The surface covered by the binder lay on a bacterial glycosyltransferase subfamily 4-like N-terminal domain-containing protein. It comprised a β-strand, the loop leading out of that strand, and the helices on either side, with a mixture of hydrophobic, polar and charged side chains. The binder was a 66-residue minibinder.

Target sequence: MTRMKIILATPLYPPDIAQPAAYIKELARRLSHSHTVTVIAYARAPEEVSGVTILTISKRKPILFRLFLYTKMLWHAVKTTDVLLTENGASVALPAIIVSLFLRKPLVLHLGDMPAHTRDRHRFVYKIIEQWVCRRAHTIITDMPHDKPEILPFTAVDTAKTARYEASWNAHLALLNSAFQRYATPH

Starting binder sequence: HPLPRRVIIPPYDREVGIDPENSRTFPFNDPDLFFRFALFLRRYRERYRRARDPDRIFREFLRSLR

All structures and binding effects described here were computed, and however plausible they seem, none was measured. Each variant was made from the best design so far, called the current lead, and compared with it. The starting design, which was the first lead, could not be placed on the target with confidence.

## Variant 1: D19F

D19F replaced a small acidic residue in a binder loop with an aromatic one. With the starting pose uncertain, D19 had no known partners on the target. Predicted affinity after D19F was reduced, and the starting design remained the current lead. The variant had no dependable pose either, so contacts could not explain the decline.

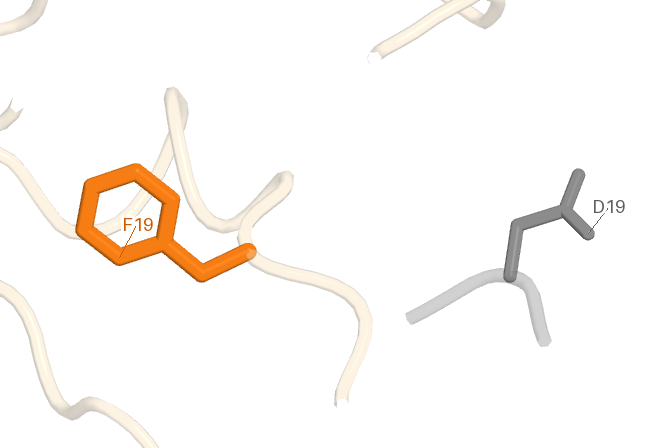
D19F with the old binder laid onto the new pose, old side chain gray and new one orange; target residues are blue in the close-ups, but none is near enough to be drawn here. Each close-up shows one of several predicted models, with close polar atoms joined by dashes; the discussion ignores those that don't recur across predictions.

## Variant 2: L41R

L41R put a long, positively charged side chain in place of a leucine in the binder's first helix. What L41 touched was unknown. If this mutation were made, binding would probably be compromised, so it was set aside. The placement of the binder stayed uncertain, and the arginine could not be assigned any partner.

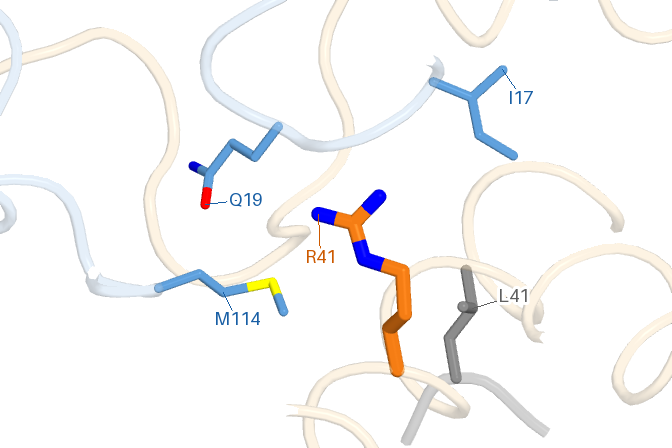
L41R with the old binder laid onto the new pose, beside target residues I17, Q19 and M114.

## Variant 3: Y48L

Further along the same helix, Y48L exchanged a tyrosine of unknown contacts for a leucine, removing the ring and hydroxyl while keeping some hydrophobic bulk. Modelled binding suffered, and the lead stayed as it was. Without a reliable complex, there was no telling whether the ring had mattered to the target or to the binder's own fold.

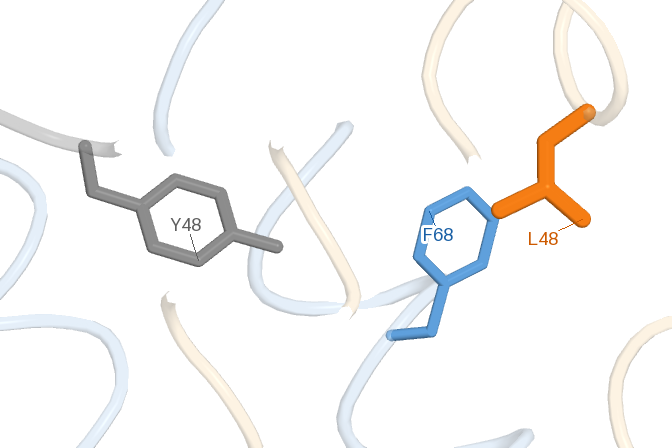
Y48L with the old binder laid onto the new pose, beside target residue F68.

## Variant 4: R49L

R49L removed a positive charge from the loop just after the binder's first helix, where the arginine had no established contacts. Computed affinity after R49L was reduced, and the mutation was dropped. Leucine cannot form the salt bridges or side-chain hydrogen bonds that arginine can, but no trustworthy pose emerged to show whether that was the cause.

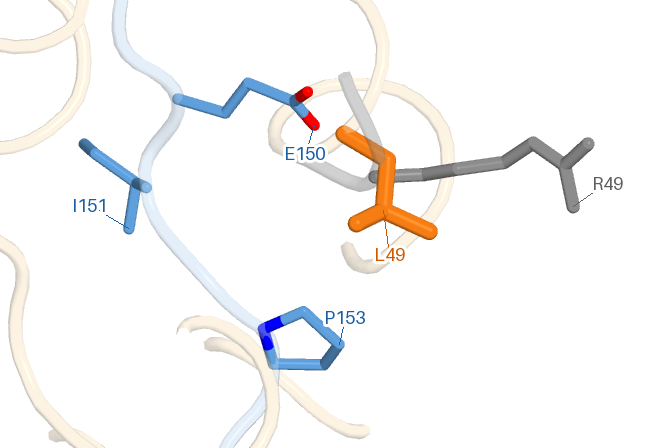
R49L with the old binder laid onto the new pose, beside target residues E150, I151 and P153.

## Variant 5: R42L

R42L made the same exchange within the first helix, again at a binder residue whose partners could not be identified. A binder carrying it would be expected to bind less well, and it was not kept. Leucine generally sits comfortably in a helix, yet this variant still found no convincing place on the target.

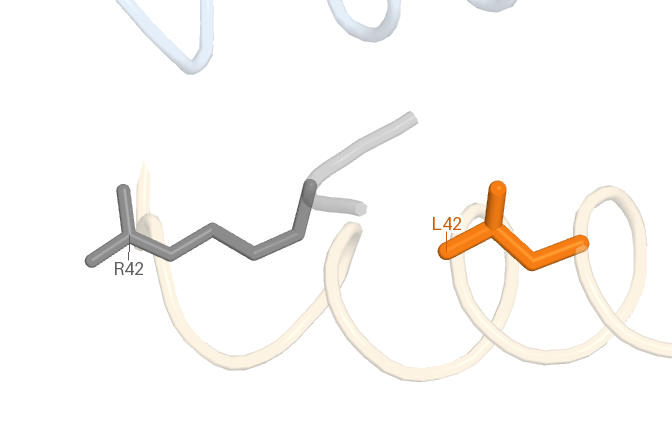
R42L with the old binder laid onto the new pose, with no target residue near enough to be drawn.

## Variant 6: A51L

A51L enlarged a small hydrophobic residue in the loop between the binder's helices. No contacts could be assigned to A51. Predicted binding suffered, leaving the starting design as the current lead. A larger side chain needs room and something to rest against, and the unresolved pose did not reveal whether it had either.

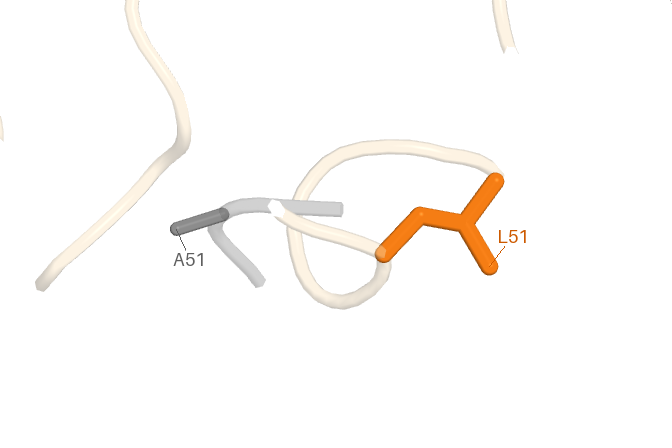
A51L with the old binder laid onto the new pose, with no target residue in drawing range.

## Variant 7: E15L

E15L traded a negative charge for a hydrophobic side chain in the loop following the binder's first strand. The glutamate's partners were undetermined. Affinity after E15L was predicted to fall, so the glutamate stayed. The variant's position on the target was also in doubt, which left the reason open.

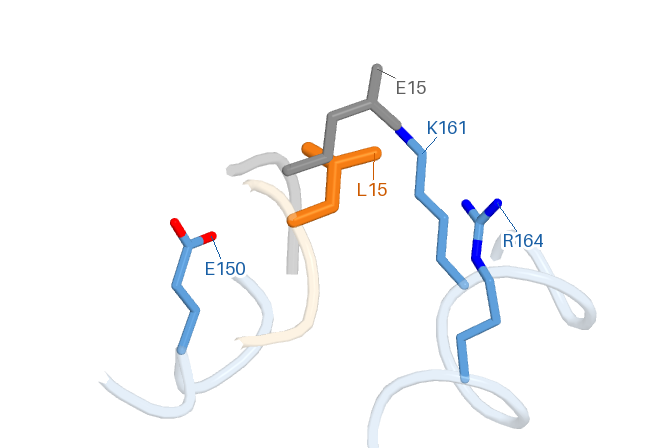
E15L with target residues E150, K161 and R164.

## Variant 8: L41N

L41N returned to the binder's L41, still without known contacts, and introduced a short, neutral, polar side chain. If it were made, binding would probably be weakened, and it was discarded. No reliable pose appeared. Both arginine and asparagine had now fared worse than leucine, which might mean that hydrophobic character was useful here, perhaps within the binder's own fold.

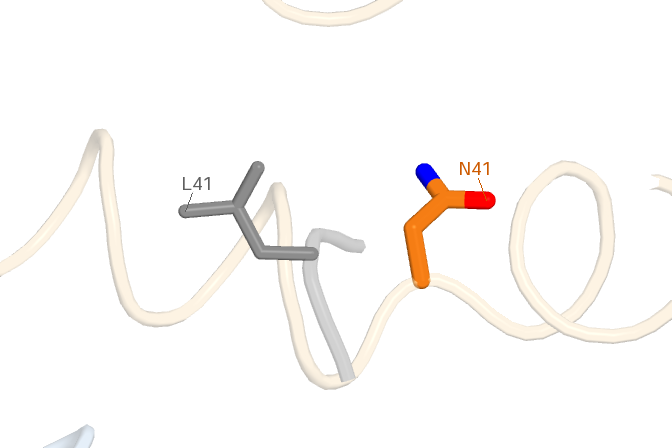
L41N with the old binder laid onto the new pose, with no target residue close enough to appear.

## Variant 9: V7A

V7A trimmed a valine in the binder's first strand to alanine. What V7 touched could not be established. Computed binding suffered, and the lead was unchanged. The complex remained uncertain, although valine's branched side chain generally favors a β-strand more than alanine does, so a less stable strand was one possible reason.

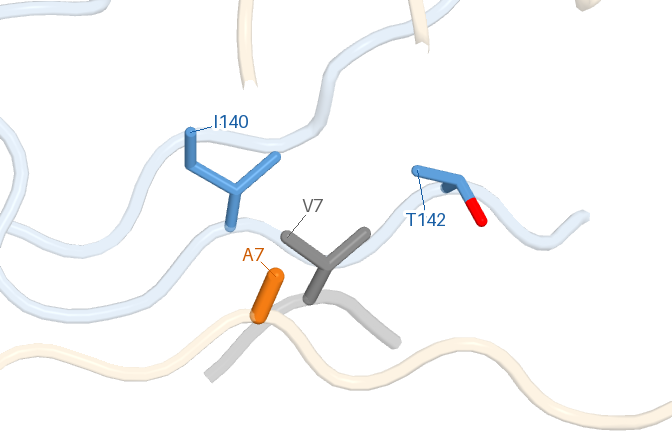
V7A with target residues I140 and T142.

## Variant 10: R6Q

R6Q replaced the neighboring arginine in that strand, likewise without assigned contacts, with a shorter, neutral glutamine. Predicted affinity after R6Q was greatly improved, and this variant became the current lead.

The binder now had a confident pose. The backbone of its Q6 hydrogen-bonded to the backbone of target H138 and I140, as happens when strands pair. Q6 also formed a hydrogen bond with target T139 and lay against T139 and R182. An arginine here would probably have brought its positive charge close to that of R182. Glutamine could avoid that repulsion while still making hydrogen bonds, which may have allowed the strand to settle.

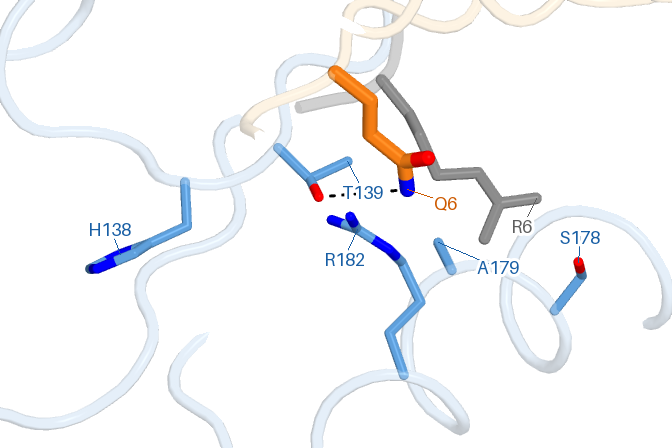
R6Q with target residues H138, T139, S178, A179 and R182.

## Variant 11: P20G

P20G, made on the R6Q lead, swapped a rigid proline for a flexible glycine in a binder loop. P20 had rested on target A171. With this mutation, binding would probably be improved, and R6Q/P20G became the current lead.

G20 only grazed target S168, A171, H172 and L175, but much changed elsewhere. Binder Q6 gained a hydrogen bond to R182, I9 met M144, and E15 formed a salt bridge with R164. A close approach between the like charges of binder R5 and target R136 disappeared, as did binder I8's backbone hydrogen bond and P10's contact with target T142. The benefit probably came from a freer loop letting the binder reseat itself, since the glycine contributed little direct contact.

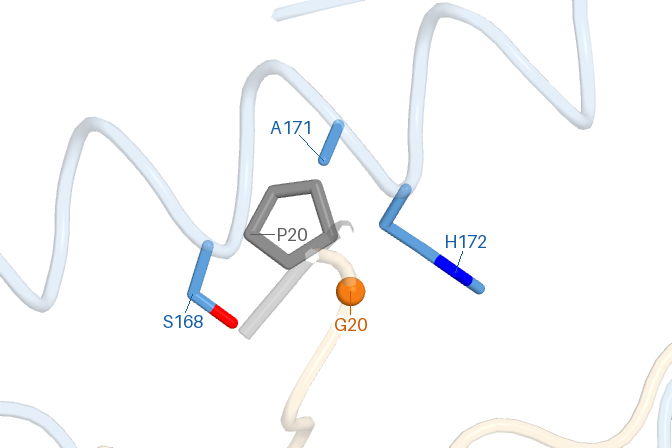
P20G with the old binder laid onto the new pose, beside target residues S168, A171 and H172.

## Variant 12: P10I

P10I changed a proline in the binder's first strand that lay against target I141. Modelled binding improved, and R6Q/P10I/P20G took over as the current lead.

I10 kept the contact with I141, added contacts with D143 and H172, and made backbone hydrogen bonds to the backbone of target T142 and M144. Elsewhere, binder R49 came to rest on P145, while binder V16 and I18 lost contact with target S168 and Y23, respectively. Proline has no backbone NH to donate, whereas isoleucine has one and also favors strands. The mutation therefore probably extended the strand pairing while supplying a side chain suited to the hydrophobic I141.

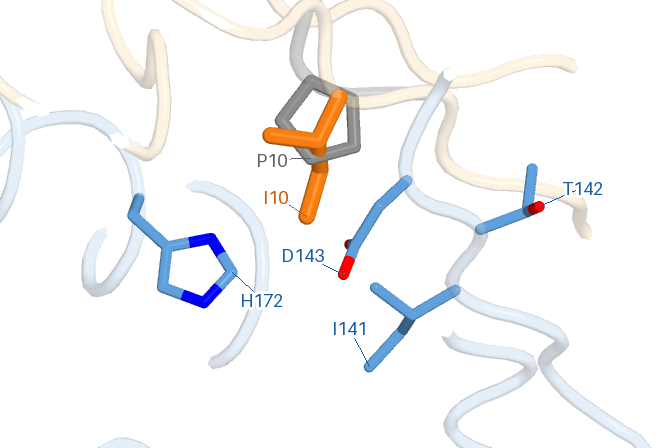
P10I with target residues I141, T142, D143 and H172.

## Variant 13: F35A

F35A removed an aromatic ring from the binder's first helix. F35 had lain across Q131, C134 and R135 on a target helix. Predicted affinity after F35A was reduced, so the phenylalanine was retained.

A35 reached only R135, and binder R49 lost its contact with P145. A broad ring can cover a cysteine and the nonpolar stems of glutamine and arginine together. Alanine was probably too small to cover this patch.

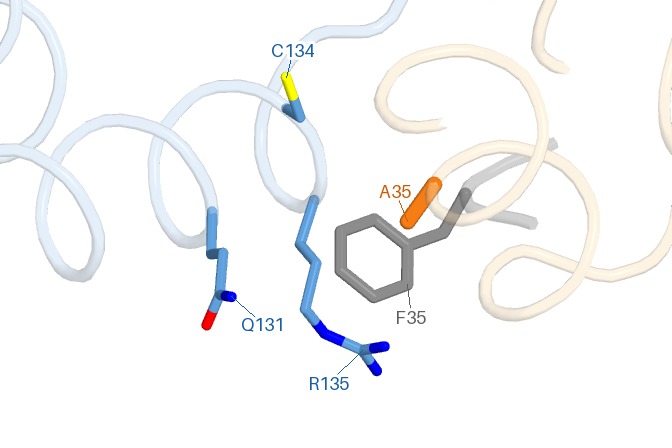
F35A with target residues Q131, C134 and R135.

## Variant 14: I18P

I18P placed a proline in the binder loop where I18 had nestled against target W169 and H172 and made a backbone hydrogen bond to S168. If it were made, binding would probably be compromised, and the lead did not change.

P18 still touched W169 and H172, but the hydrogen bond was gone, consistent with proline's missing NH. Binder D13 and E15 both lost their salt bridges to R164, and Y12 left H146. Y12 gained a contact with D143 and a backbone hydrogen bond with M144, and I10 reached L175, but these gains apparently did not compensate. Proline probably reshaped the loop enough to disturb its polar attachments.

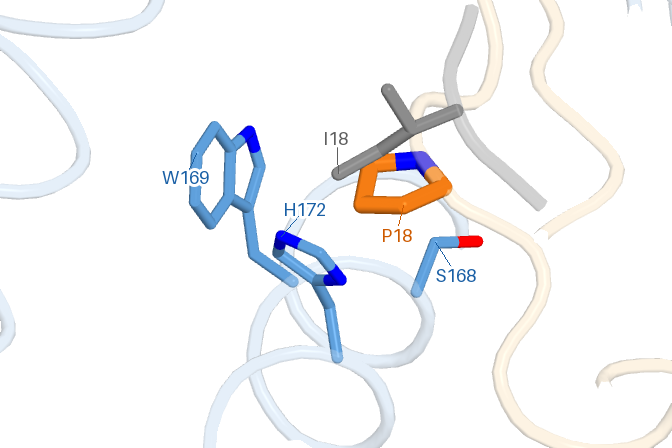
I18P with target residues S168, W169 and H172.

## Variant 15: V7A

V7A was tried again, this time on R6Q/P10I/P20G, in which binder V7 only brushed target I140 and T142. Predicted binding suffered, and the valine stayed.

A7 kept just a faint contact with I140. Binder F34 lost A137 and R49 lost P145, while binder L41, R42 and Y44 gained contacts with T142, M114 and M144, respectively. Valine's slight direct contacts hardly explained the result. Since alanine fared worse in both backgrounds, valine may have supported the strand's shape and its arrangement against the binder's helix.

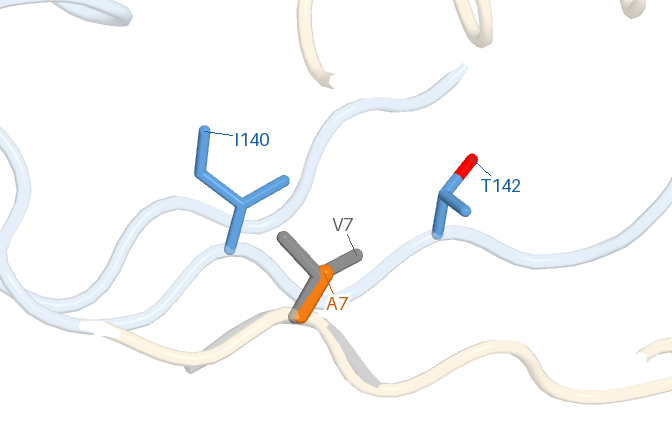
V7A with target residues I140 and T142.

## Variant 16: E21I

E21I replaced an acidic binder loop residue, which touched target A167, with a hydrophobic one. Computed affinity after E21I was essentially unchanged, and the mutation was not carried forward.

I21 touched both A167 and S168. The glutamate had made no salt bridge that could be lost, and these small target side chains probably offered the isoleucine little surface to bury.

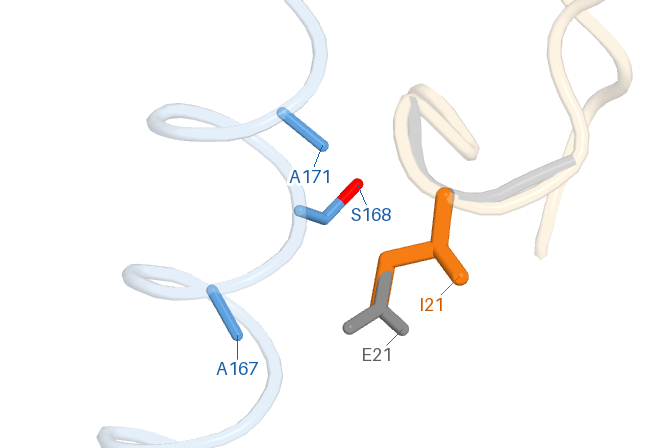
E21I with target residues A167, S168 and A171.

## The final design and what the target favors

The best design overall was R6Q/P10I/P20G. It had a confidently modelled interface and was predicted to bind far better than the starting design.

Final binder sequence: HPLPRQVIIIPYDREVGIDGENSRTFPFNDPDLFFRFALFLRRYRERYRRARDPDRIFREFLRSLR

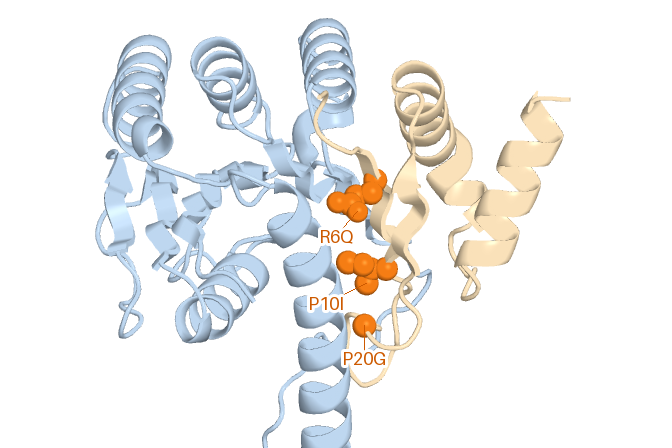
The whole final complex, with the target pale blue, the binder pale orange and the side chains that differ from the start as orange spheres.

Above all, the predictions favored a binder strand paired with the target's backbone from H138 to M144, through binder Q6, I8 and I10. Position 6 suited a neutral hydrogen-bonding side chain beside target T139 and R182. Position 10 suited a branched hydrophobic residue with a free backbone NH, and position 7 did better with valine than alanine.

In the following binder loop, the predictions favored I18 against target W169 and H172, with its backbone bonded to S168, and a flexible glycine at position 20. Acidic D13 and E15 paired with target R164, while extra hydrophobicity at position 21 brought no clear gain.

On the binder's first helix, a large ring at position 35 was favored over alanine for covering target Q131, C134 and R135. The final model also matched charges there and just beyond: binder D32 with target R135, R42 with E130, R45 with D113, and R49 and R50 with D147. None of these charged positions was mutated once the pose was confident, so their individual worth remained unknown.

The predictions argued against arginine at binder position 6 near target R182, against proline at positions 10, 18 and 20, and against shrinking V7 or F35 to alanine.